# Tuning a nanobody against a Thermosipho DUF721 protein

The starting design is a 126-residue nanobody, and the model has no dependable answer for how it sits on its target, a DUF721 domain-containing protein from Thermosipho. All structures and binding outcomes described here come from prediction, not from experiment.

The target, which may be one domain of the protein: MKKLGEVFKEVAIKNKLFRKLYVNTISKEEFSNMIGKPFNEYCEVTNFLNGTLFIECDDNIYVTELNFFKEKIREELNKKIGFKAINKVVIKHRR

The starting nanobody: QVQLQESGGGLVQAGGSLRLSCAASGSGFTVRTMGWYRQAPGKEREFVAGIFRVGNTLYADSVKGRFTISRDNAKNTVYLQMNSLKPEDTAVYYCAVQVVDDDFDDDDDDGVYYYWGQGTQVTVSS

The predicted pose of the binder on its target:
């Protein structure tokens, strides 16, 4: 018998709509934990579409600093997700 | 222009320690994020550690608990203290810095630049 979390991961691998919900949910929480304050008060995961995760920040200064860690962010989030769902991270200034 | 000077690499026995330094010099800019990457022979360059201007840090899983990144903003210098070194830590280590021109206006998209150091060899023997 599989644990509940492993069932969710297996469904997310096969179902695009559930995958989007699964990836968004995990990425929002894990991004906030990874980056810590003050960044997690000004930046958040906003969308996942076609393998691209979108992160939006209230100030371009935070956008520029986070871009330095773009690849690390992608790698850590995929690790928590449990499979390579995120192919690209886009960090944007919130309008 | 920004110039980067890396130092502190070399040969060390497994279990040993090294401290890398990277100083950003020049005028007309502010240093924001700084960090370290490494590239082993036949492998892609990988992230090691990074430090935001306000002091928050990030580490690669492979070095967490063994390496410590720090910075001295007055000297525009980033350090990497590497403890409990393993043969798999052998690589060329590159300093990476993000700078903005002193004239940078947040209304513009331009004015953020990324610089890489020349690299310093770290070799860990068994």
């Amino acid at each position: 018998m599989k644990k509940l979390g492993e069932v969710f991961k297996e469904v997310a691998i096969k179902n695009k709509l559930f995958r989007k919900l699964y990836v968004n949910t995990i990425s929002k929480e894990e991004f906030s934990n990874m980056i810590g304050k003050p960044f997690n008060e000004y930046c958040e995961v906003t969308n996942f579409l076609n393998g691209t995760l979108f992160i939006e920040c209230d100030d371009n200064i935070y956008v520029t600093e986070l871009n330095f860690f773009k690849e690390k962010i992608r790698e850590e989030l995929n690790k928590k997700i449990g499979f390579k769902a995120i192919n690209k991270v886009v960090i944007k200034h919130r309008r | 222009q920004v110039q980067l000077q890396e130092s502190g690499g070399g040969l060390v026995q497994a279990g040993g320690s090294l401290r890398l330094s990277c100083a950003a010099s020049g005028s007309g800019f502010t240093v924001r994020t700084m960090g370290w990457y490494r590239q082993a022979p036949g492998k892609e360059r990988e992230f090691v550690a990074g430090i935001f201007r306000v002091g928050n840090t990030l580490y690669a899983d492979s070095v967490k608990g063994r390496f410590t990144i720090s910075r001295d903003n007055a000297k525009n210098t980033v350090y990497l203290q590497m403890n409990s070194l393993k043969p798999e830590d052998t690589a060329v280590y590159y300093c990476a810095v993000q700078v903005v021109d002193d004239d940078f206006d947040d209304d513009d998209d331009d004015g953020v630049y990324y610089y890489w150091g020349q690299g310093t060899q770290v070799t860990v023997s068994s």

Residues are numbered sequentially along each chain, not by an antibody scheme. Mutations are always in the nanobody, and each design is made from and compared with the parent sequence, meaning the best one so far.

## 1. Thr33Leu, Phe52Leu, Leu58Gly and Ala96Thr

This set of mutations, spanning all three CDR loops, comes out behind in the prediction. It removes a hydroxyl from CDR1, an aromatic ring and a leucine side chain from CDR2, and adds a polar branch to CDR3. Neither parent nor variant docks reliably, so contacts cannot explain the result.

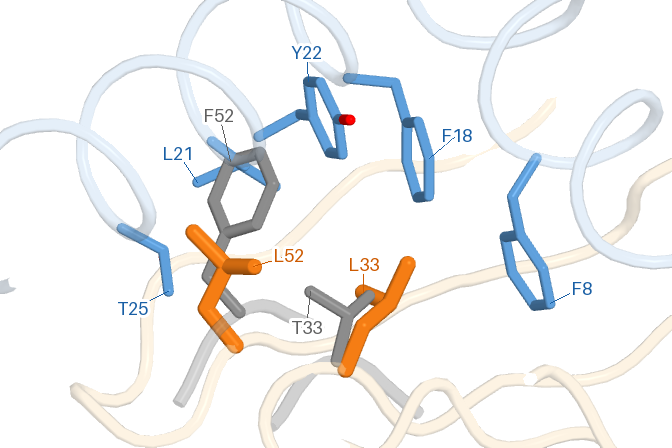
Phe52Leu and Thr33Leu near target Phe8, Phe18, Leu21, Tyr22 and Thr25, with the old nanobody laid onto the new pose, old side chains in gray, new ones in orange and target residues in blue. Dashes in these pictures mark polar contacts in a single prediction; the text goes by what most predictions agree on, which may be fewer bonds.

## 2. Gly35Tyr

Gly35Tyr, at the end of CDR1, is disfavored by the calculation. A large aromatic ring now occupies a position that had no side chain. Crowding is a plausible cause, but the placement on the target remains too uncertain to show it.

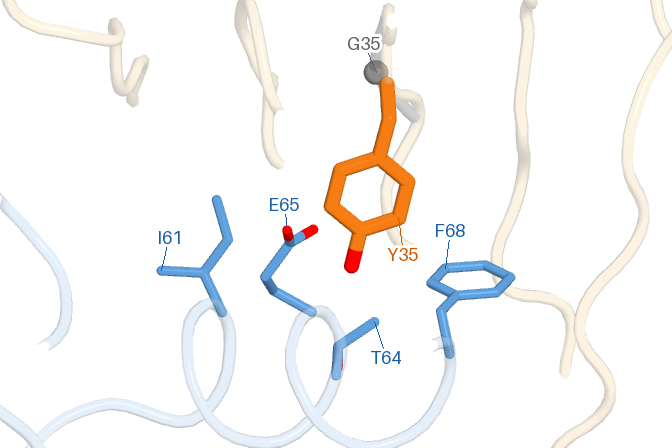
Gly35Tyr with target Ile61, Thr64, Glu65 and Phe68, the old nanobody laid onto the new pose.

## 3. Gly35Ile

With Gly35Ile at the same CDR1 position, the nanobody is less likely to bind, by the model. Again there is no trustworthy complex to inspect. Since an aromatic and a branched aliphatic side chain both trail glycine, the position may have little room to spare.

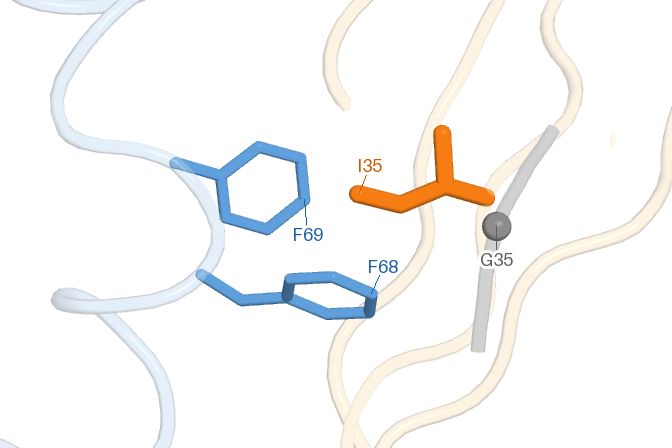
Gly35Ile with target Phe68 and Phe69.

## 4. Gly50His, Ile51Thr, Phe52Met and Leu58Asp

These CDR2 mutations are together inferior by the score. They make the region more polar and swap a rigid ring for a flexible methionine. The docking stays unresolved, and no single change can be blamed.

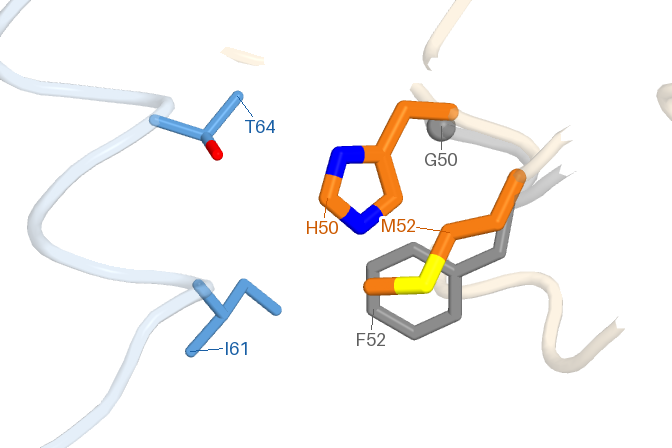
Phe52Met and Gly50His with target Ile61 and Thr64, the old nanobody laid onto the new pose.

## 5. Val100Ile

Val100Ile, in CDR3, comes out far ahead in the prediction. The nanobody now takes up a definite position, with Ile100 just grazing target Ile61 and Thr64.

Isoleucine is one carbon larger than valine, a reasonable match for the nonpolar parts of those helical residues. So faint a contact hardly explains so large a gain, however, and the mutation may act through the shape of the loop. This design becomes the parent sequence.

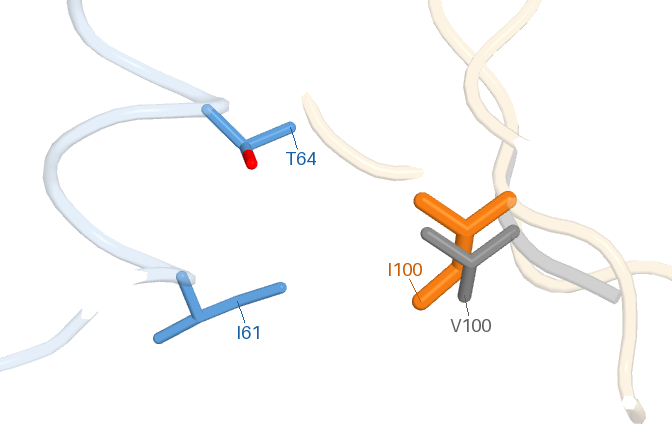
Val100Ile with target Ile61 and Thr64.

## 6. Val54Pro

Val54Pro, in CDR2, is predicted to stabilize the complex greatly. Proline rests against target Pro38 and Phe39, just as valine did, and the new contacts appear elsewhere. Nanobody Tyr37 meets target Phe69, nanobody Phe52 reaches target Ile35, and nanobody Leu58 lies against target Lys72.

Proline restricts the backbone while still offering a nonpolar surface, so it may hold CDR2 in a shape that seats its neighbors better. Pro54 joins Ile100 in the parent sequence.

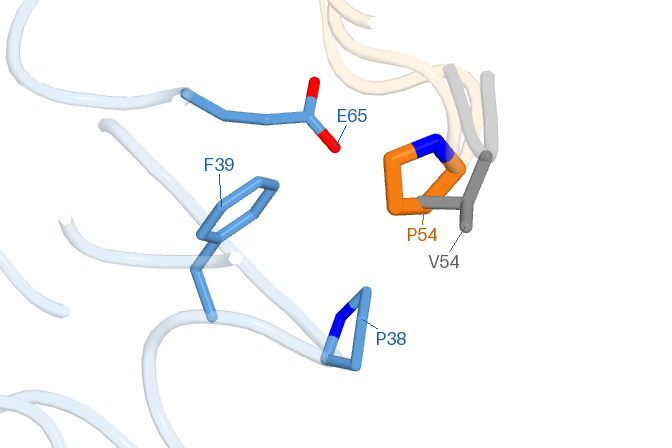
Val54Pro with target Pro38, Phe39 and Glu65.

## 7. Gln98Val

The calculation strongly disfavors Gln98Val, in CDR3. Gln98 hydrogen-bonds to the backbone of target Thr64 and leans on that residue and Phe68. Valine touches Thr64 and Glu65, but it leaves Phe68 and its side chain cannot make the hydrogen bond.

The surroundings shift too. Nanobody Thr33 and Tyr37 gain hydrogen bonds, while Tyr37 loses target Phe69, Phe52 loses target Ile35, and the Arg53 backbone lets go of target Glu65. The amide at 98 may therefore help align the whole interface. The parent sequence keeps glutamine.

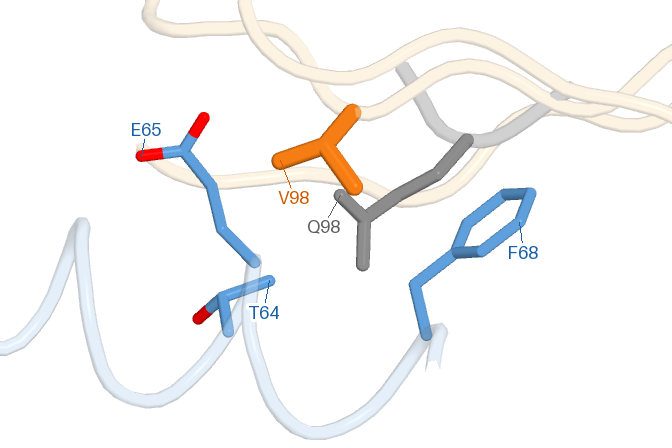
Gln98Val with target Thr64, Glu65 and Phe68.

## 8. Thr33Pro

Thr33Pro makes the nanobody much less likely to bind, by the model. In the parent, this CDR1 threonine hydrogen-bonds to target Glu65 and sits against the rings of Phe68 and Phe69. With proline, the model can no longer place the nanobody with any certainty. Proline lacks both the hydroxyl and a backbone NH, and its ring may distort this stretch of chain.

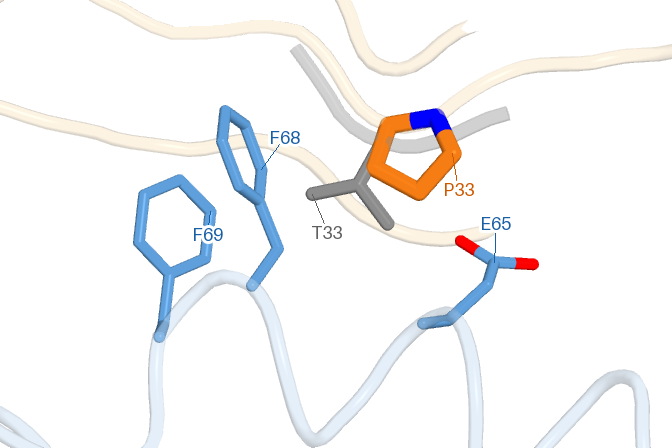
Thr33Pro with target Glu65, Phe68 and Phe69, the variant laid onto the earlier design's pose.

## 9. Pro54Gln

Pro54Gln, in CDR2, falls far behind in the prediction. Glutamine still contacts target Pro38 and Phe39, but nanobody Tyr37 separates from target Phe69 and Leu58 from target Lys72. Both of those contacts arrived with the proline. Valine, proline and glutamine all reach the same target residues, which suggests that proline's advantage lies in shaping the loop.

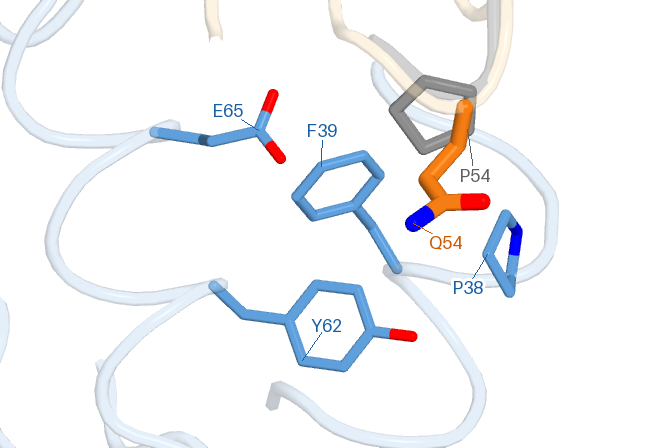
Pro54Gln with target Pro38, Phe39, Tyr62 and Glu65.

## 10. Gly50Asp, Phe52Tyr, Leu58Ile and Val97Leu

This combination, three mutations in CDR2 and one in CDR3, is far inferior by the score. No reliable docking survives.

In the parent, Phe52 nestles among target Ile35, Phe39, Glu65, Leu66 and Phe69, while Leu58 covers target Met34, Phe69 and Lys72. Gly50 and Val97 only brush target Phe69 and Phe68, respectively. A new hydroxyl at 52 or a charge at 50 could be costly in such an oily patch, though this design cannot separate their effects from the others.

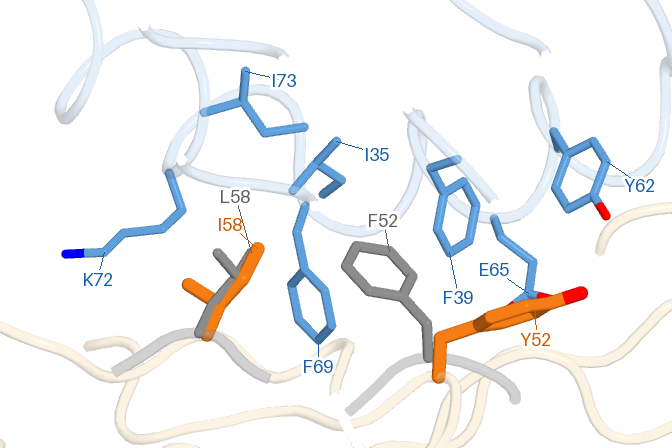
Phe52Tyr and Leu58Ile with target Ile35, Phe39, Tyr62, Glu65, Phe69, Lys72 and Ile73, the variant laid onto the earlier design's pose.

## 11. Thr33Gly

Thr33Gly, in CDR1, is predicted to destabilize the complex severely. The nanobody's position becomes uncertain, as it did with proline. Glycine has no side chain to offer target Glu65, Phe68 or Phe69, and it loosens the backbone. Lost contact, added flexibility or both could be responsible.

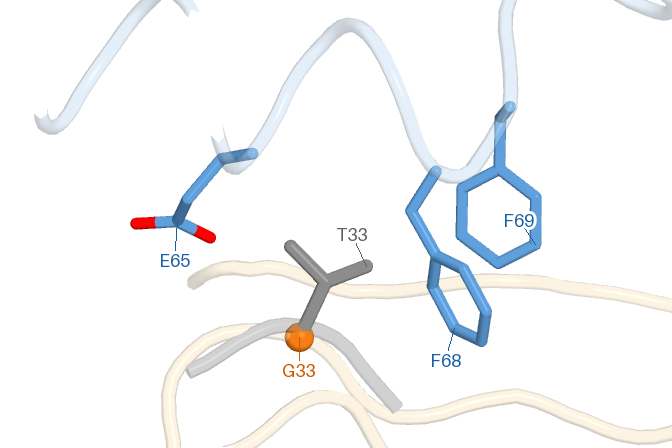
Thr33Gly with target Glu65, Phe68 and Phe69, the variant laid onto the earlier design's pose.

## 12. Pro54Phe, Leu58Glu, Gln98Asn and Tyr114Phe

Split between CDR2 and CDR3, these mutations are heavily disfavored by the calculation. The variant has no well-defined place on the target.

It gives up the proline beside target Pro38 and Phe39, and puts a charge where Leu58 met target Met34, Phe69 and Lys72. It also shortens Gln98 and strips the hydroxyl from Tyr114, both of which lie against target Phe68. Losing proline was costly by itself in design 9, but any of these changes could contribute.

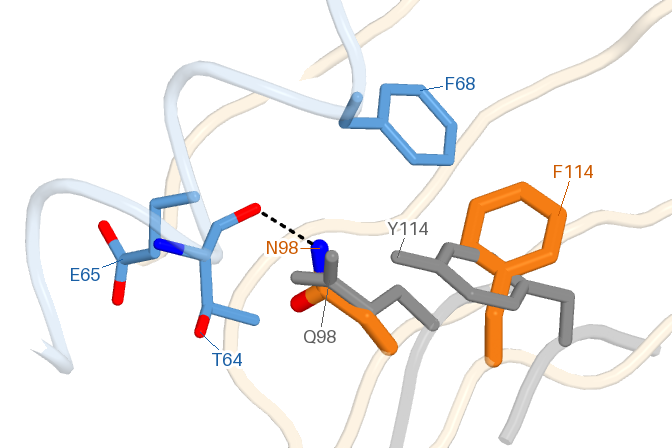
Gln98Asn and Tyr114Phe with target Thr64, Glu65 and Phe68.

## 13. Arg32Ile, Ala96Gly, Ile100Pro and Asp106Ile

With one CDR1 mutation and three in CDR3, this design lands far behind in the prediction. Ile32 keeps arginine's contact with target Ile61 and Glu65 but cannot form its salt bridge to Glu65. Gly96 retains only a trace of alanine's contact with target Phe68, and Pro100 makes no consistent contact.

There are gains: Ile106 settles against target Asn60 and His93, nanobody Arg53 pairs with target Glu65, and nanobody Phe104 and Trp116 reach target Thr64 and Phe68. Meanwhile nanobody Tyr37 loses target Phe69 and Leu58 loses target Lys72. The added contacts apparently do not make up for what is disturbed.

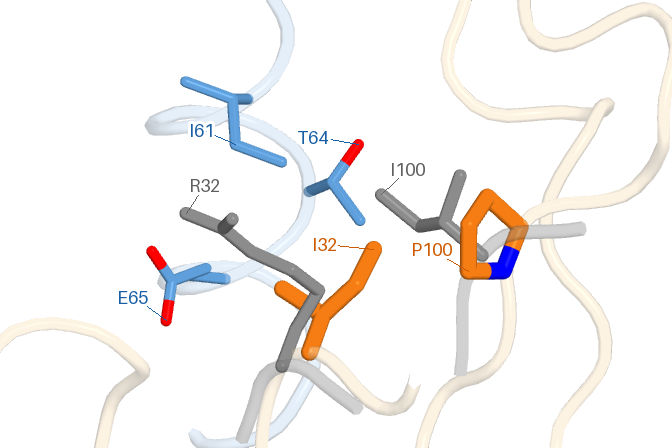
Arg32Ile and Ile100Pro with target Ile61, Thr64 and Glu65.

## 14. Thr33Ala, Val99Ala, Asp103Tyr and Gly111Asp

This design, also with one CDR1 mutation and three in CDR3, is superior by the score. Ala33 drops threonine's hydrogen bond to target Glu65 but stays against Phe68 and Phe69. The CDR3 positions have no lasting contact with the target before or after, and nanobody Tyr37 loses target Phe69.

These contacts do not explain the gain, and no one mutation can take the credit. They do show that the hydroxyl at 33 is dispensable here. Set beside proline and glycine, alanine suggests that what matters is a small side chain on an ordinary backbone. All four mutations enter the parent sequence.

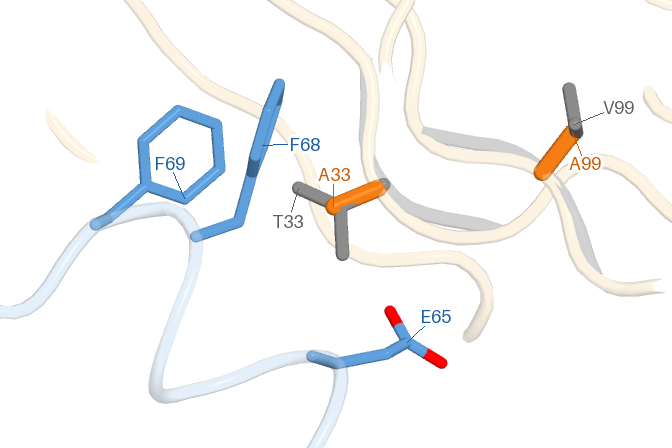
Thr33Ala and Val99Ala with target Glu65, Phe68 and Phe69.

## 15. Gly50Leu, Ile51Thr, Phe104Leu and Asp106Pro

These paired changes in CDR2 and CDR3 leave the nanobody far less likely to bind, by the model. The docking becomes unreliable, even though the original residues are only marginal at the interface. Gly50 and Ile51 skim target Phe69, Phe104 skims target Asn60 and Thr64, and Asp106 skims Asn60.

Leucine at 50 might crowd Phe69, or the other changes might reshape the loops. Every design that replaces Gly50 has trailed its parent, though always alongside other mutations.

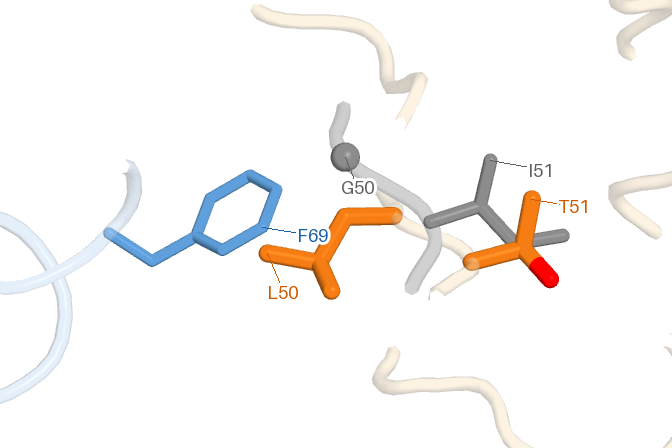
Gly50Leu and Ile51Thr with target Phe69.

## 16. Ala33Arg, Met34Phe, Ile51Met and Leu58Val

The model predicts that this CDR1 and CDR2 combination sharply destabilizes the complex. It finds no convincing arrangement for the two proteins.

Long, charged arginine replaces the alanine tucked against target Phe68 and Phe69, where it may not fit. Nanobody Met34 and Ile51 touch that area only lightly, so their replacements could act through the nanobody's own core. Valine at 58 has less reach toward target Met34, Phe69 and Lys72. The individual effects remain unknown.

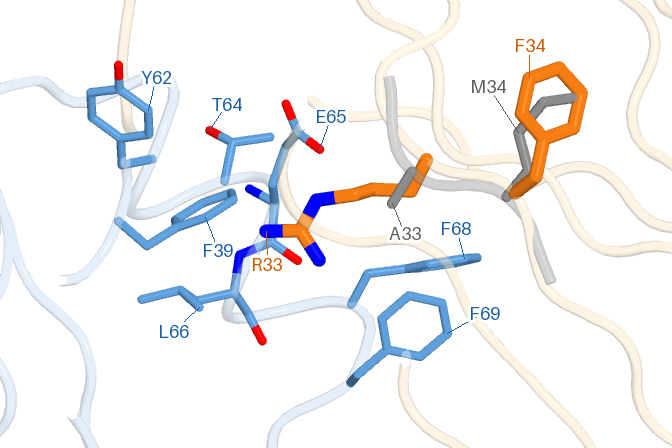
Ala33Arg and Met34Phe with target Phe39, Tyr62, Thr64, Glu65, Leu66, Phe68 and Phe69, the variant laid onto the earlier design's pose.

## 17. Gln98Asn

Gln98Asn, in CDR3, comes out about level in the prediction. The shorter amide preserves the hydrogen bond to the backbone of target Thr64 and the contact with Phe68. It no longer leans on Thr64, but nanobody Arg32 now does, and nanobody Ala33 reaches target Glu65.

Compared with valine in design 7, this suggests that the amide matters more than the length. It also makes asparagine an unlikely main cause of the drop in design 12, although the parents differ. With no gain, the parent sequence keeps Gln98.

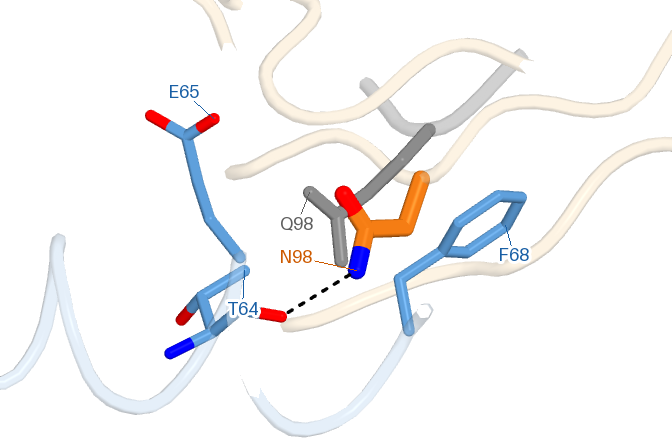
Gln98Asn with target Thr64, Glu65 and Phe68.

## 18. Leu58Phe

Leu58Phe, in CDR2, is disfavored by the calculation. The ring keeps leucine's contacts with target Met34, Phe69 and Lys72, and extends to Ile35 and Ile73. Across the interface, however, nanobody Ala96 leaves target Phe68 and nanobody Asp107 loses its salt bridge to target Arg95. The larger side chain may tilt the nanobody, improving local packing at CDR3's expense. Leucine stays.

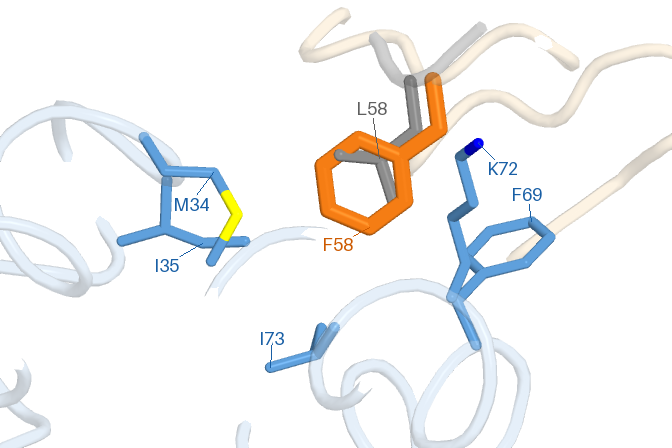
Leu58Phe with target Met34, Ile35, Phe69, Lys72 and Ile73.

## The resulting nanobody

Design 14 is the best overall, far ahead of the start in the prediction and with an interface the model is confident about. It carries Thr33Ala, Val54Pro, Val99Ala, Val100Ile, Asp103Tyr and Gly111Asp.

Its sequence: QVQLQESGGGLVQAGGSLRLSCAASGSGFTVRAMGWYRQAPGKEREFVAGIFRPGNTLYADSVKGRFTISRDNAKNTVYLQMNSLKPEDTAVYYCAVQAIDDYFDDDDDDDVYYYWGQGTQVTVSS

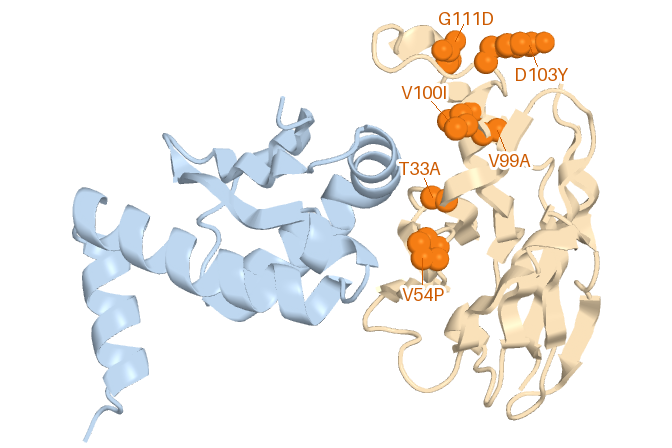
The whole final complex, with the target in pale blue, the nanobody in pale orange and side chains that differ from the start as orange spheres.

## What this target wants

The predictions favor nonpolar coverage of a mostly helical patch centered on target Phe68 and Phe69 and extending to Met34, Ile35, Pro38 and Phe39. Nanobody Phe52 fills the space among Ile35, Phe39, Leu66 and Phe69, with Leu58 and framework Phe47 covering Phe69 and Lys72. Nanobody Ala33, Ala96 and Tyr114 surround Phe68, and Val112 lies against target Thr64.

The clearest preferences in the nanobody are proline at 54, isoleucine over valine at 100, a small alanine or threonine at 33, and an amide at 98 that can bond to the target's Thr64 backbone.

Polar contacts border this core, though most were never tested alone. Target Glu65 takes a salt bridge from nanobody Arg32 and a hydrogen bond from the Arg53 backbone. Nanobody Asn56 bonds to the backbone of target Ile35 and Lys37, and the Tyr59 backbone to target Lys72. Nanobody Asp61 and Asp107 pair with target Lys79 and Arg95. Like charges remain close in two untested places: nanobody Asp61 by target Glu76, and nanobody Lys64 by target Lys79.

The predictions argue against glycine or proline at nanobody position 33, bulk at 35, glutamine at 54, valine at 98 and phenylalanine at 58. More tentatively, they favor leaving Gly50 and Phe52 alone. Above all, they favor side chains that keep all three loops seated together over ones that add contacts in a single spot.